The nanobody covers one face of the target formed by a helix, the loop that follows it, and a neighbouring loop next to a strand. This face mixes greasy patches with polar and positively charged side chains. The target is a glutaredoxin domain-containing protein from Candidatus Thiodiazotropha taylori; glutaredoxins are small thiol-disulfide redox proteins.

Everything here is computed: a structure prediction model's interface score, not a laboratory measurement, sorts the mutants, and the contacts come from models too.

Target sequence: MKKIIFLLLISYGAFQWYTASYGEHSGEQTKTPNKLIMYSLTTCGYCKQKVKQLNKENIKFTEYFIDTDKDKMDELNSKLINAGFKPQRYGTPIFDVHGVMLPNNPDMSLIKARLNKEHL

Starting nanobody, the first baseline: EVQLVESGGGLVQPGGSLRLSCAASGFTFSSAIMAWFRQAPGKEREGVSGILTSSGSTYYADSVKGRFTISSDNAKNTVYLQMNSLRPEDTAVYYCARLENLITDGGPSDDFDYWGKGTLVTVSS

Modelled complex:
């Protein structure tokens, strides 16, 4: 009786260790929204120009189109308000650089300065 | 049709409290950007507080932080502004406003899409 319980506890502990190890260490996650995120409108000329600039400098980013993705629109709204931006209209593109919100088509120099501070 | 109806204004002594209500209709309230503005006589209209009804995230102007509390009741389609420790400089017409989207392909703007008629708050002894 005690030997059977002991073996079950060892198996359970190994299973927990295995799931914790692999659940936390799966390689590059397919969605890493906290690096560099760009929120865009599909009709935004500044957004298209910014994409060209980012690509020219070989800077990785994730782009979301909030005019076609309501969940991402709600996400952006929450990020702005939680970051202390007052409720008003903001121009696109809007960047999230490691949780720091940069609205109103920030210059490439500002985006790069925030990225380099985190050694990306 | 979007409608915003404010209530709860009145005359109150300095240090007193009031609760404003904004009953909303004609849009999906559970995912709205709602705000309170105020305009004192001879002054520009200014933002007081805002809320995202979906997440409960809130914003307060520095002049009202710690004294005013915005909240929503999504079941009643209503936004509230609890105003405590009122001062004479809080005297204004208070407007409920709704913004459809924080985001534009134009320049930044503080215009909201829909406005209530306002409710008067007078803080005077």

Residues are numbered sequentially along each chain, not by an antibody scheme. On the target, N77, S78, I81 and N82 lie on the helix, while G84 to T92 form the loop beyond it. The nanobody reaches them with CDR2 and a long CDR3. In CDR2, L52 and S57 sit on the helix and Y59 covers G84 to P87. In CDR3, L102 lies against N77, I81 and P87, I103 reaches I66 and L76, and D113 forms a salt bridge with R89. The backbones of L102, T104 and S109 pair with the target's Y90 and R89.

## Mutant 1: P108→F and S109→G

Both mutations are in CDR3. In the baseline, P108 rests on the target's N104, while S109 lies against R89 and pairs with it backbone to backbone.

The double mutant scores far below the baseline, which stays as it was. The model finds no reliable placement for either new residue, so the contacts cannot say which mutation does the damage. One possible reason is that glycine, the most flexible residue, holds the loop less firmly beside R89.

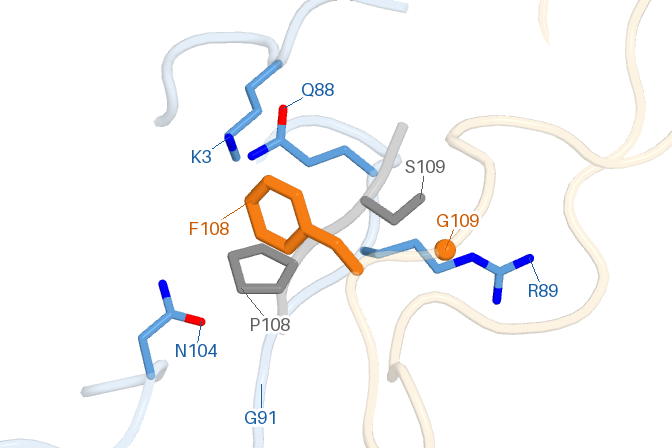
P108→F and S109→G, with the old side chains in gray, the new ones in orange and target residues including Q88, R89 and N104 in blue. Each close-up shows one of several predicted models, with close polar atoms joined by dashes; the text follows the consensus of the predictions, so the two can differ.

## Mutant 2: G50→N and L99→S

G50, in CDR2, only grazes the target's P87. L99, in CDR3, lies across Q88 and R89. The first mutation adds a polar side chain where there was none; the second replaces a greasy side chain with a small polar one.

This pair is predicted to be very harmful, and the baseline is kept. Neither N50 nor S99 settles into a trustworthy position. Serine offers much less surface than leucine to cover Q88 and R89, which may contribute, but the share of each mutation is unknown.

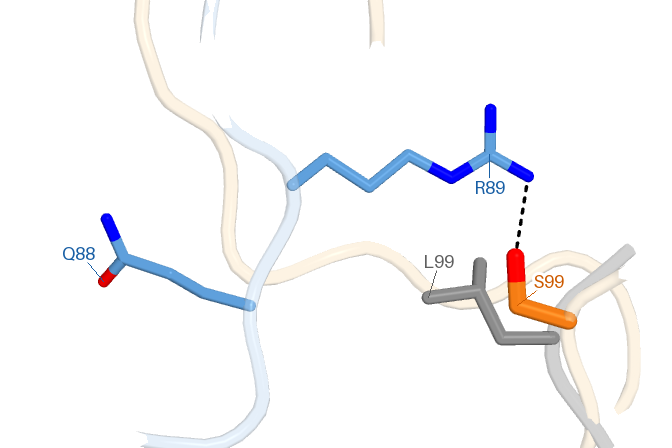
L99→S beside the target's Q88 and R89.

## Mutant 3: S109→D and F112→Y

S109 touches R89 through packing and a backbone pair. F112, also in CDR3, lies against P87. One mutation introduces a negative charge; the other adds a hydroxyl to an aromatic ring.

The mutant ranks better than the baseline and replaces it. D109 keeps both of the serine's contacts with R89 and adds a salt bridge. Y112 still covers P87 and now hydrogen-bonds to its backbone. Nearby, D110 comes to rest on Q88, while L52 loses S78. A negative charge facing the positive R89 is a likely benefit, though the two mutations are not separated.

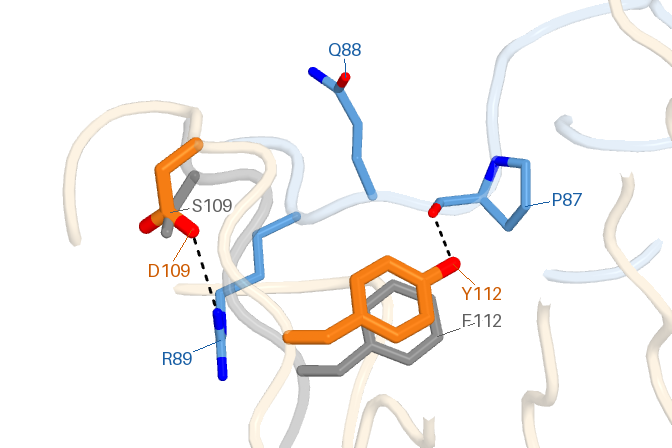
S109→D and F112→Y near the target's P87, Q88 and R89.

## Mutant 4: T104→S and D109→E

T104 lies against R89 and pairs with the backbone of Y90. D109 is the residue just gained, with its salt bridge to R89. Both mutations are conservative: serine lacks threonine's methyl group, and glutamate keeps the charge on a longer side chain.

Even so, the mutant ranks worse, and the baseline does not change. S104 makes a hydrogen bond to R89, but the backbone pair with Y90 is gone. E109 turns its salt bridge to K86, leaving D111 to bridge R89. P108 also loses N104, and D110 loses Q88. Glutamate's extra length probably lets the charge land elsewhere, though the loss could equally come from position 104.

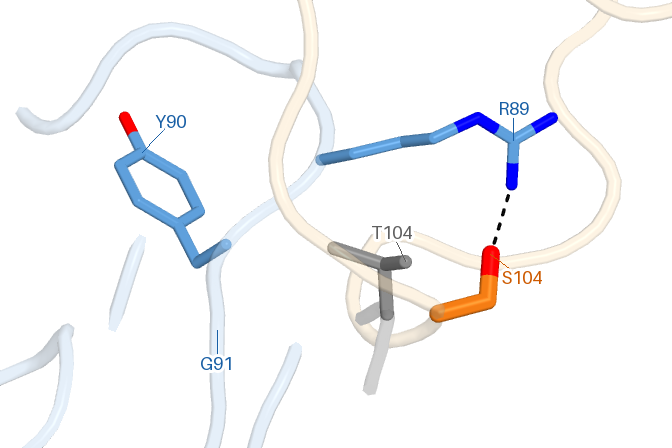
T104→S near the target's R89, Y90 and G91.

## Mutant 5: N101→S

N101 is in the middle of CDR3 and only brushes M73 and R89. The mutation replaces asparagine with a smaller polar residue.

Alone, this change is predicted to be helpful, and the mutant becomes the baseline. S101 itself does little, grazing only R89. The visible gain is next door but one, where I103 now also reaches L41. The smaller side chain may let the loop settle better, but the contacts explain the result only in part.

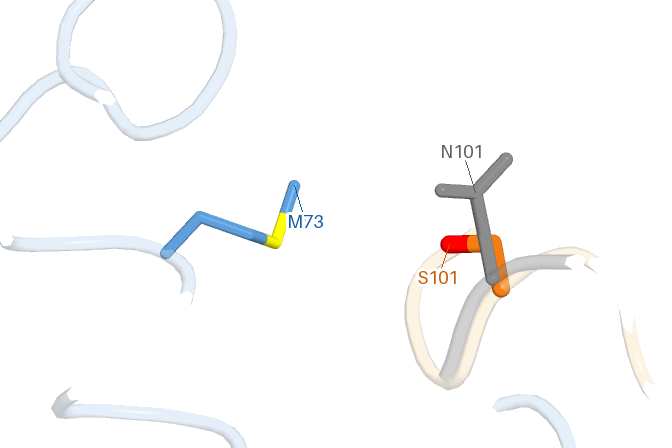
N101→S near the target's M73.

## Mutant 6: L102→F and T104→V

L102 is a central CDR3 contact, lying on N77, I81, P87 and Q88 and pairing with the backbone of Y90. T104 covers R89 and pairs with the backbones of Y90 and T92. Both mutations keep or increase greasiness.

The model expects this mutant to bind far more weakly, so the baseline carries on. Neither F102 nor V104 has a dependable position. The larger, rigid ring of phenylalanine may not fit where leucine sits, but valine at 104 could also be at fault.

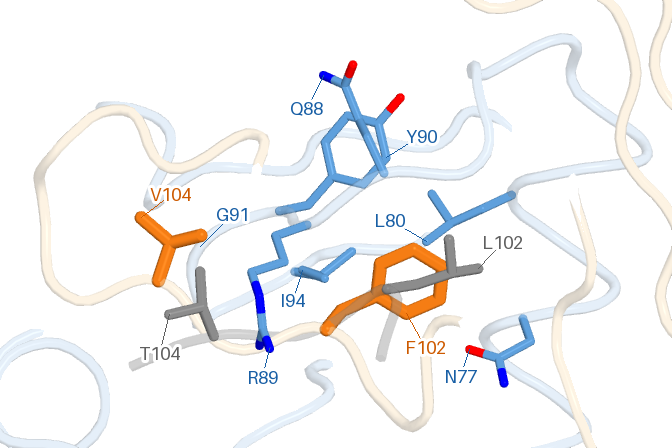
L102→F and T104→V among target residues including N77, R89 and Y90.

## Mutant 7: I103→L

I103 is surrounded by greasy target side chains: L41, I66, M73 and L76. Leucine has the same atoms as isoleucine, branched differently.

This small mutation scores far below the baseline, which is retained. Of the four contacts, L103 keeps only I66. Since size and greasiness barely differ, the likely problem is shape.

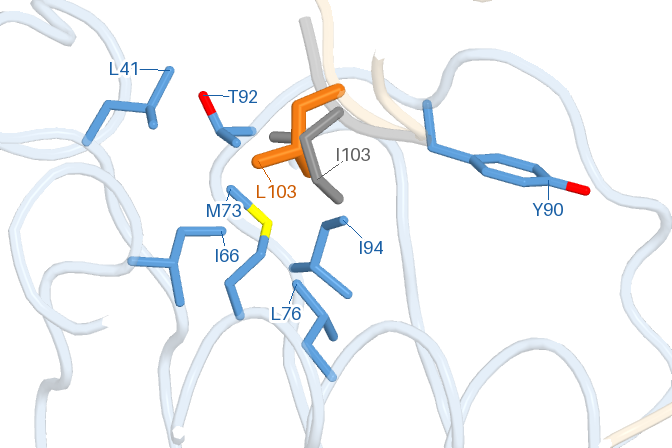
I103→L among target residues including L41, I66, M73 and L76.

## Mutant 8: S101→F and D105→G

S101 brushes R89. D105, further along CDR3, sits lightly near L41, T43 and T92. The mutations put a large aromatic ring at the first position and remove the side chain at the second.

Together they rank far worse, leaving the baseline in place. F101 does gain contact: it covers M73, and its backbone hydrogen-bonds to R89. G105 drifts towards R89, Y90 and G91. Meanwhile L52 and L102 both lose I81, and S55 loses its hydrogen bond to S78. The bulky ring may gain its own contact at the expense of its neighbours, although D105→G may share the blame.

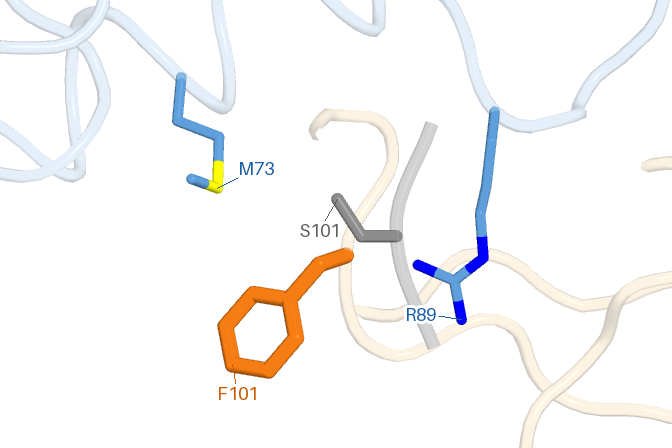
S101→F near the target's M73 and R89.

## Mutant 9: S57→Y and D113→W

S57, in CDR2, lies on I81 and hydrogen-bonds to N82. D113, near the end of CDR3, holds a salt bridge with R89. Both mutations bring in large aromatic residues.

The prediction is strongly harmful, and the baseline stands. Y57 touches N82 but no longer I81, and its hydrogen bond is gone. W113 covers Q88 and R89 without the salt bridge. Tryptophan carries no charge to answer the arginine, which probably matters, but the cost of each mutation cannot be told apart.

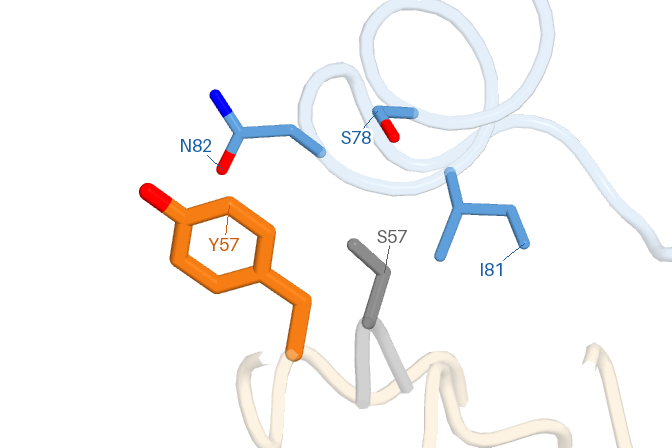
S57→Y near the target's S78, I81 and N82.

## Mutant 10: L99→I and I103→F

L99 covers Q88 and R89, and I103 occupies the greasy patch of L41, I66, M73 and L76. One mutation only reshapes a side chain; the other introduces an aromatic ring.

This mutant scores above the baseline and takes its place. I99 keeps both of leucine's contacts. F103 holds L41, I66 and M73, giving up L76, and T104 gains a backbone hydrogen bond to T92. S55 loses its bond to S78. A large greasy ring plausibly suits a greasy patch, but the gain belongs to the pair.

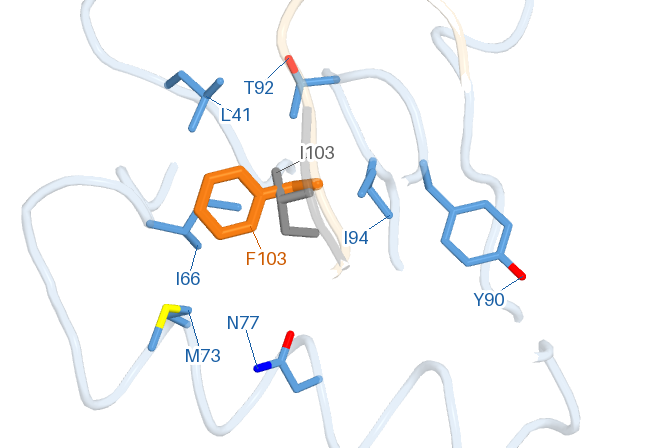
I103→F among target residues including L41, I66 and M73.

## Mutant 11: T104→H and D109→L

T104 covers R89 and is tied to Y90 and T92 through its backbone. D109 meets R89 by packing, backbone pairing and a salt bridge. The mutations add a bulkier ring and remove a charge.

The mutant is predicted to bind much more weakly, and the baseline is unchanged. Neither H104 nor L109 is placed with confidence. Leucine cannot form the salt bridge to R89, a likely part of the loss, with histidine's share unknown.

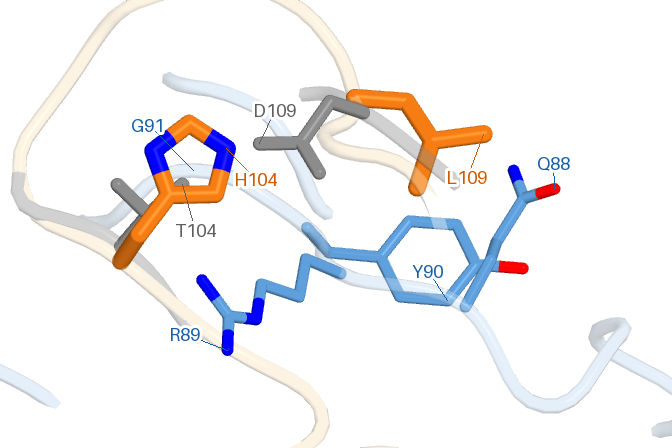
T104→H and D109→L near the target's Q88, R89, Y90 and G91.

## Mutant 12: F103→T and D113→S

F103 fills the patch of L41, I66 and M73, while D113 bridges R89. Both mutations lead to small, uncharged polar residues.

The result ranks far worse, so the baseline remains. The model cannot place T103 or S113 reliably. Threonine offers less greasy surface and serine no charge; either loss could contribute.

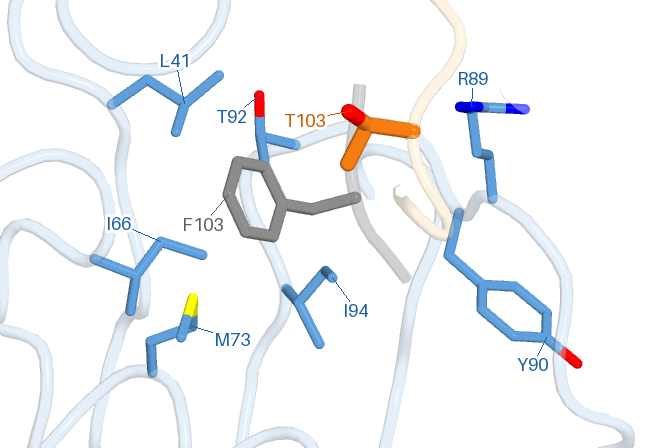
F103→T, with the mutant laid onto the earlier design's pose, near target residues including L41, I66 and M73.

## Mutant 13: S101→D

S101 skims Q88 and R89. The mutation adds a negative charge close to an arginine.

It is predicted to be harmless, scoring about level with the baseline, which is kept. D101 only skims M73, Q88 and R89 and forms no salt bridge; L52 regains S78. With no firm new contact at 101, the flat result is unsurprising.

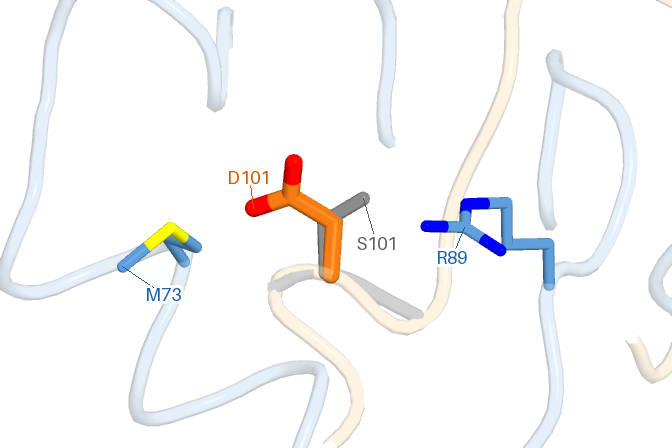
S101→D near the target's M73 and R89.

## Mutant 14: P108→Y and D110→H

P108 rests on N104, and D110 on Q88. The mutations replace a compact proline with a large aromatic residue and an acid with histidine.

The score falls far below the baseline, which holds. Y108 finds no steady partner on the target, and H110 only grazes R89. I99 also loses Q88 and R89, and D109 loses its backbone pair with R89. Tyrosine's bulk may disturb this part of the loop, but D110→H is not ruled out as the cause.

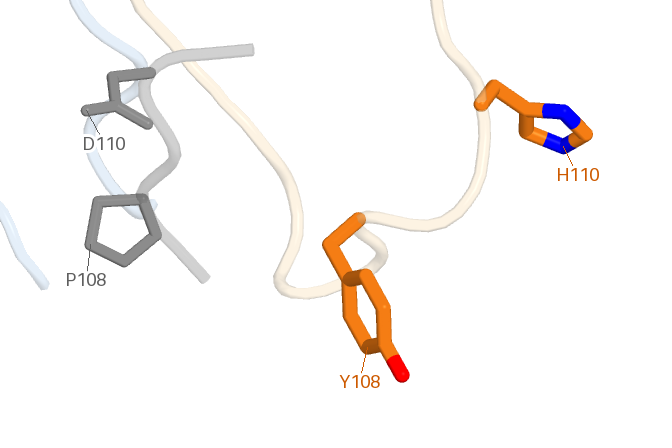
P108→Y and D110→H, with the old binder laid onto the new pose and no target residue close enough to be drawn.

## Mutant 15: E100→K and L102→F

E100 passes close to R89 without a firm contact. L102 covers N77, I81, P87 and Q88 and pairs with the backbone of Y90. The first mutation reverses a charge; the second enlarges a greasy side chain.

This mutant, too, is predicted to be very harmful, and the baseline stays. Neither new residue has a convincing position. A lysine near R89 brings two positive charges together, which may hurt, while F102 may again be too bulky.

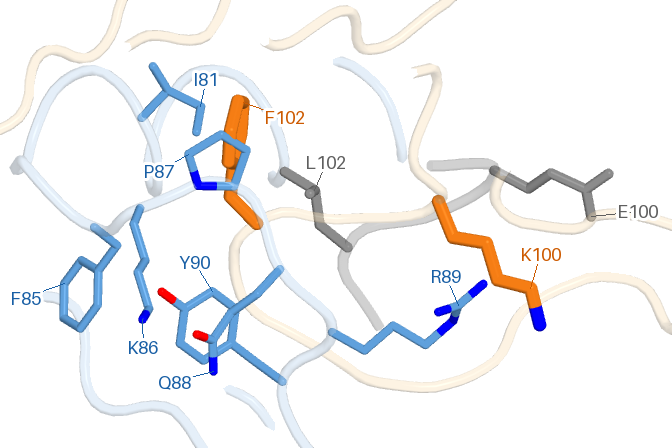
E100→K and L102→F, with the mutant laid onto the earlier design's pose, near target residues including I81, P87, R89 and Y90.

## The best design

The best design overall is the baseline set by mutant 10. It differs from the start by L99→I, N101→S, I103→F, S109→D and F112→Y, and it ranks far better than the start.

Final nanobody: EVQLVESGGGLVQPGGSLRLSCAASGFTFSSAIMAWFRQAPGKEREGVSGILTSSGSTYYADSVKGRFTISSDNAKNTVYLQMNSLRPEDTAVYYCARIESLFTDGGPDDDYDYWGKGTLVTVSS

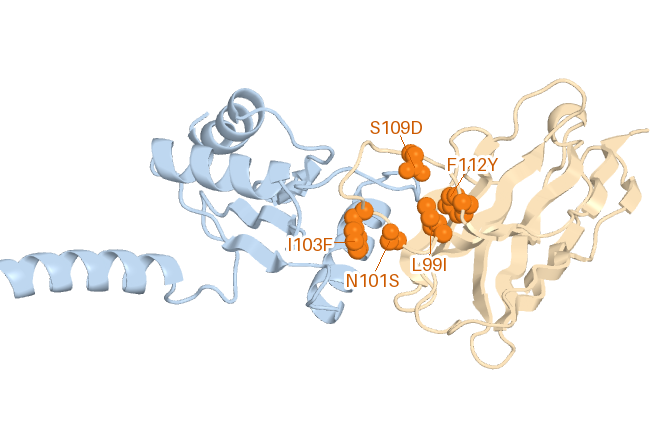
The whole final complex, with the target in pale blue, the binder in pale orange and the side chains that differ from the start as orange spheres.

## What this target wants from a binder

The predictions favor a greasy CDR3 core. Position 102 wants leucine, which spans N77, I81, P87 and Q88; phenylalanine there falls far short twice, each time with a second mutation. Position 103 wants a side chain that holds L41, I66 and M73 together. Phenylalanine does so in the best design, isoleucine serves before it, leucine alone fails, and threonine fails in a pair.

Around R89, they favor negative charge. Aspartate suits 109, while glycine, glutamate and leucine all appear in losing pairs. Aspartate at 113 is also best kept, since tryptophan and serine both come with large losses. Leucine or isoleucine at 99 covers Q88 and R89; serine there is doubtful.

Threonine at 104 ties the loop to Y90 and T92, and no pair that replaces it does well. Proline at 108 looks safer than a large aromatic residue. At 112, tyrosine can both cover P87 and bond to its backbone. Position 101 wants something small: serine helps, aspartate changes nothing, and phenylalanine is suspect. In CDR2, L52, S57 and Y59 carry the contacts with the helix and the loop beyond it, and S57 is better not swapped for a bulky ring, though that evidence also comes from a pair.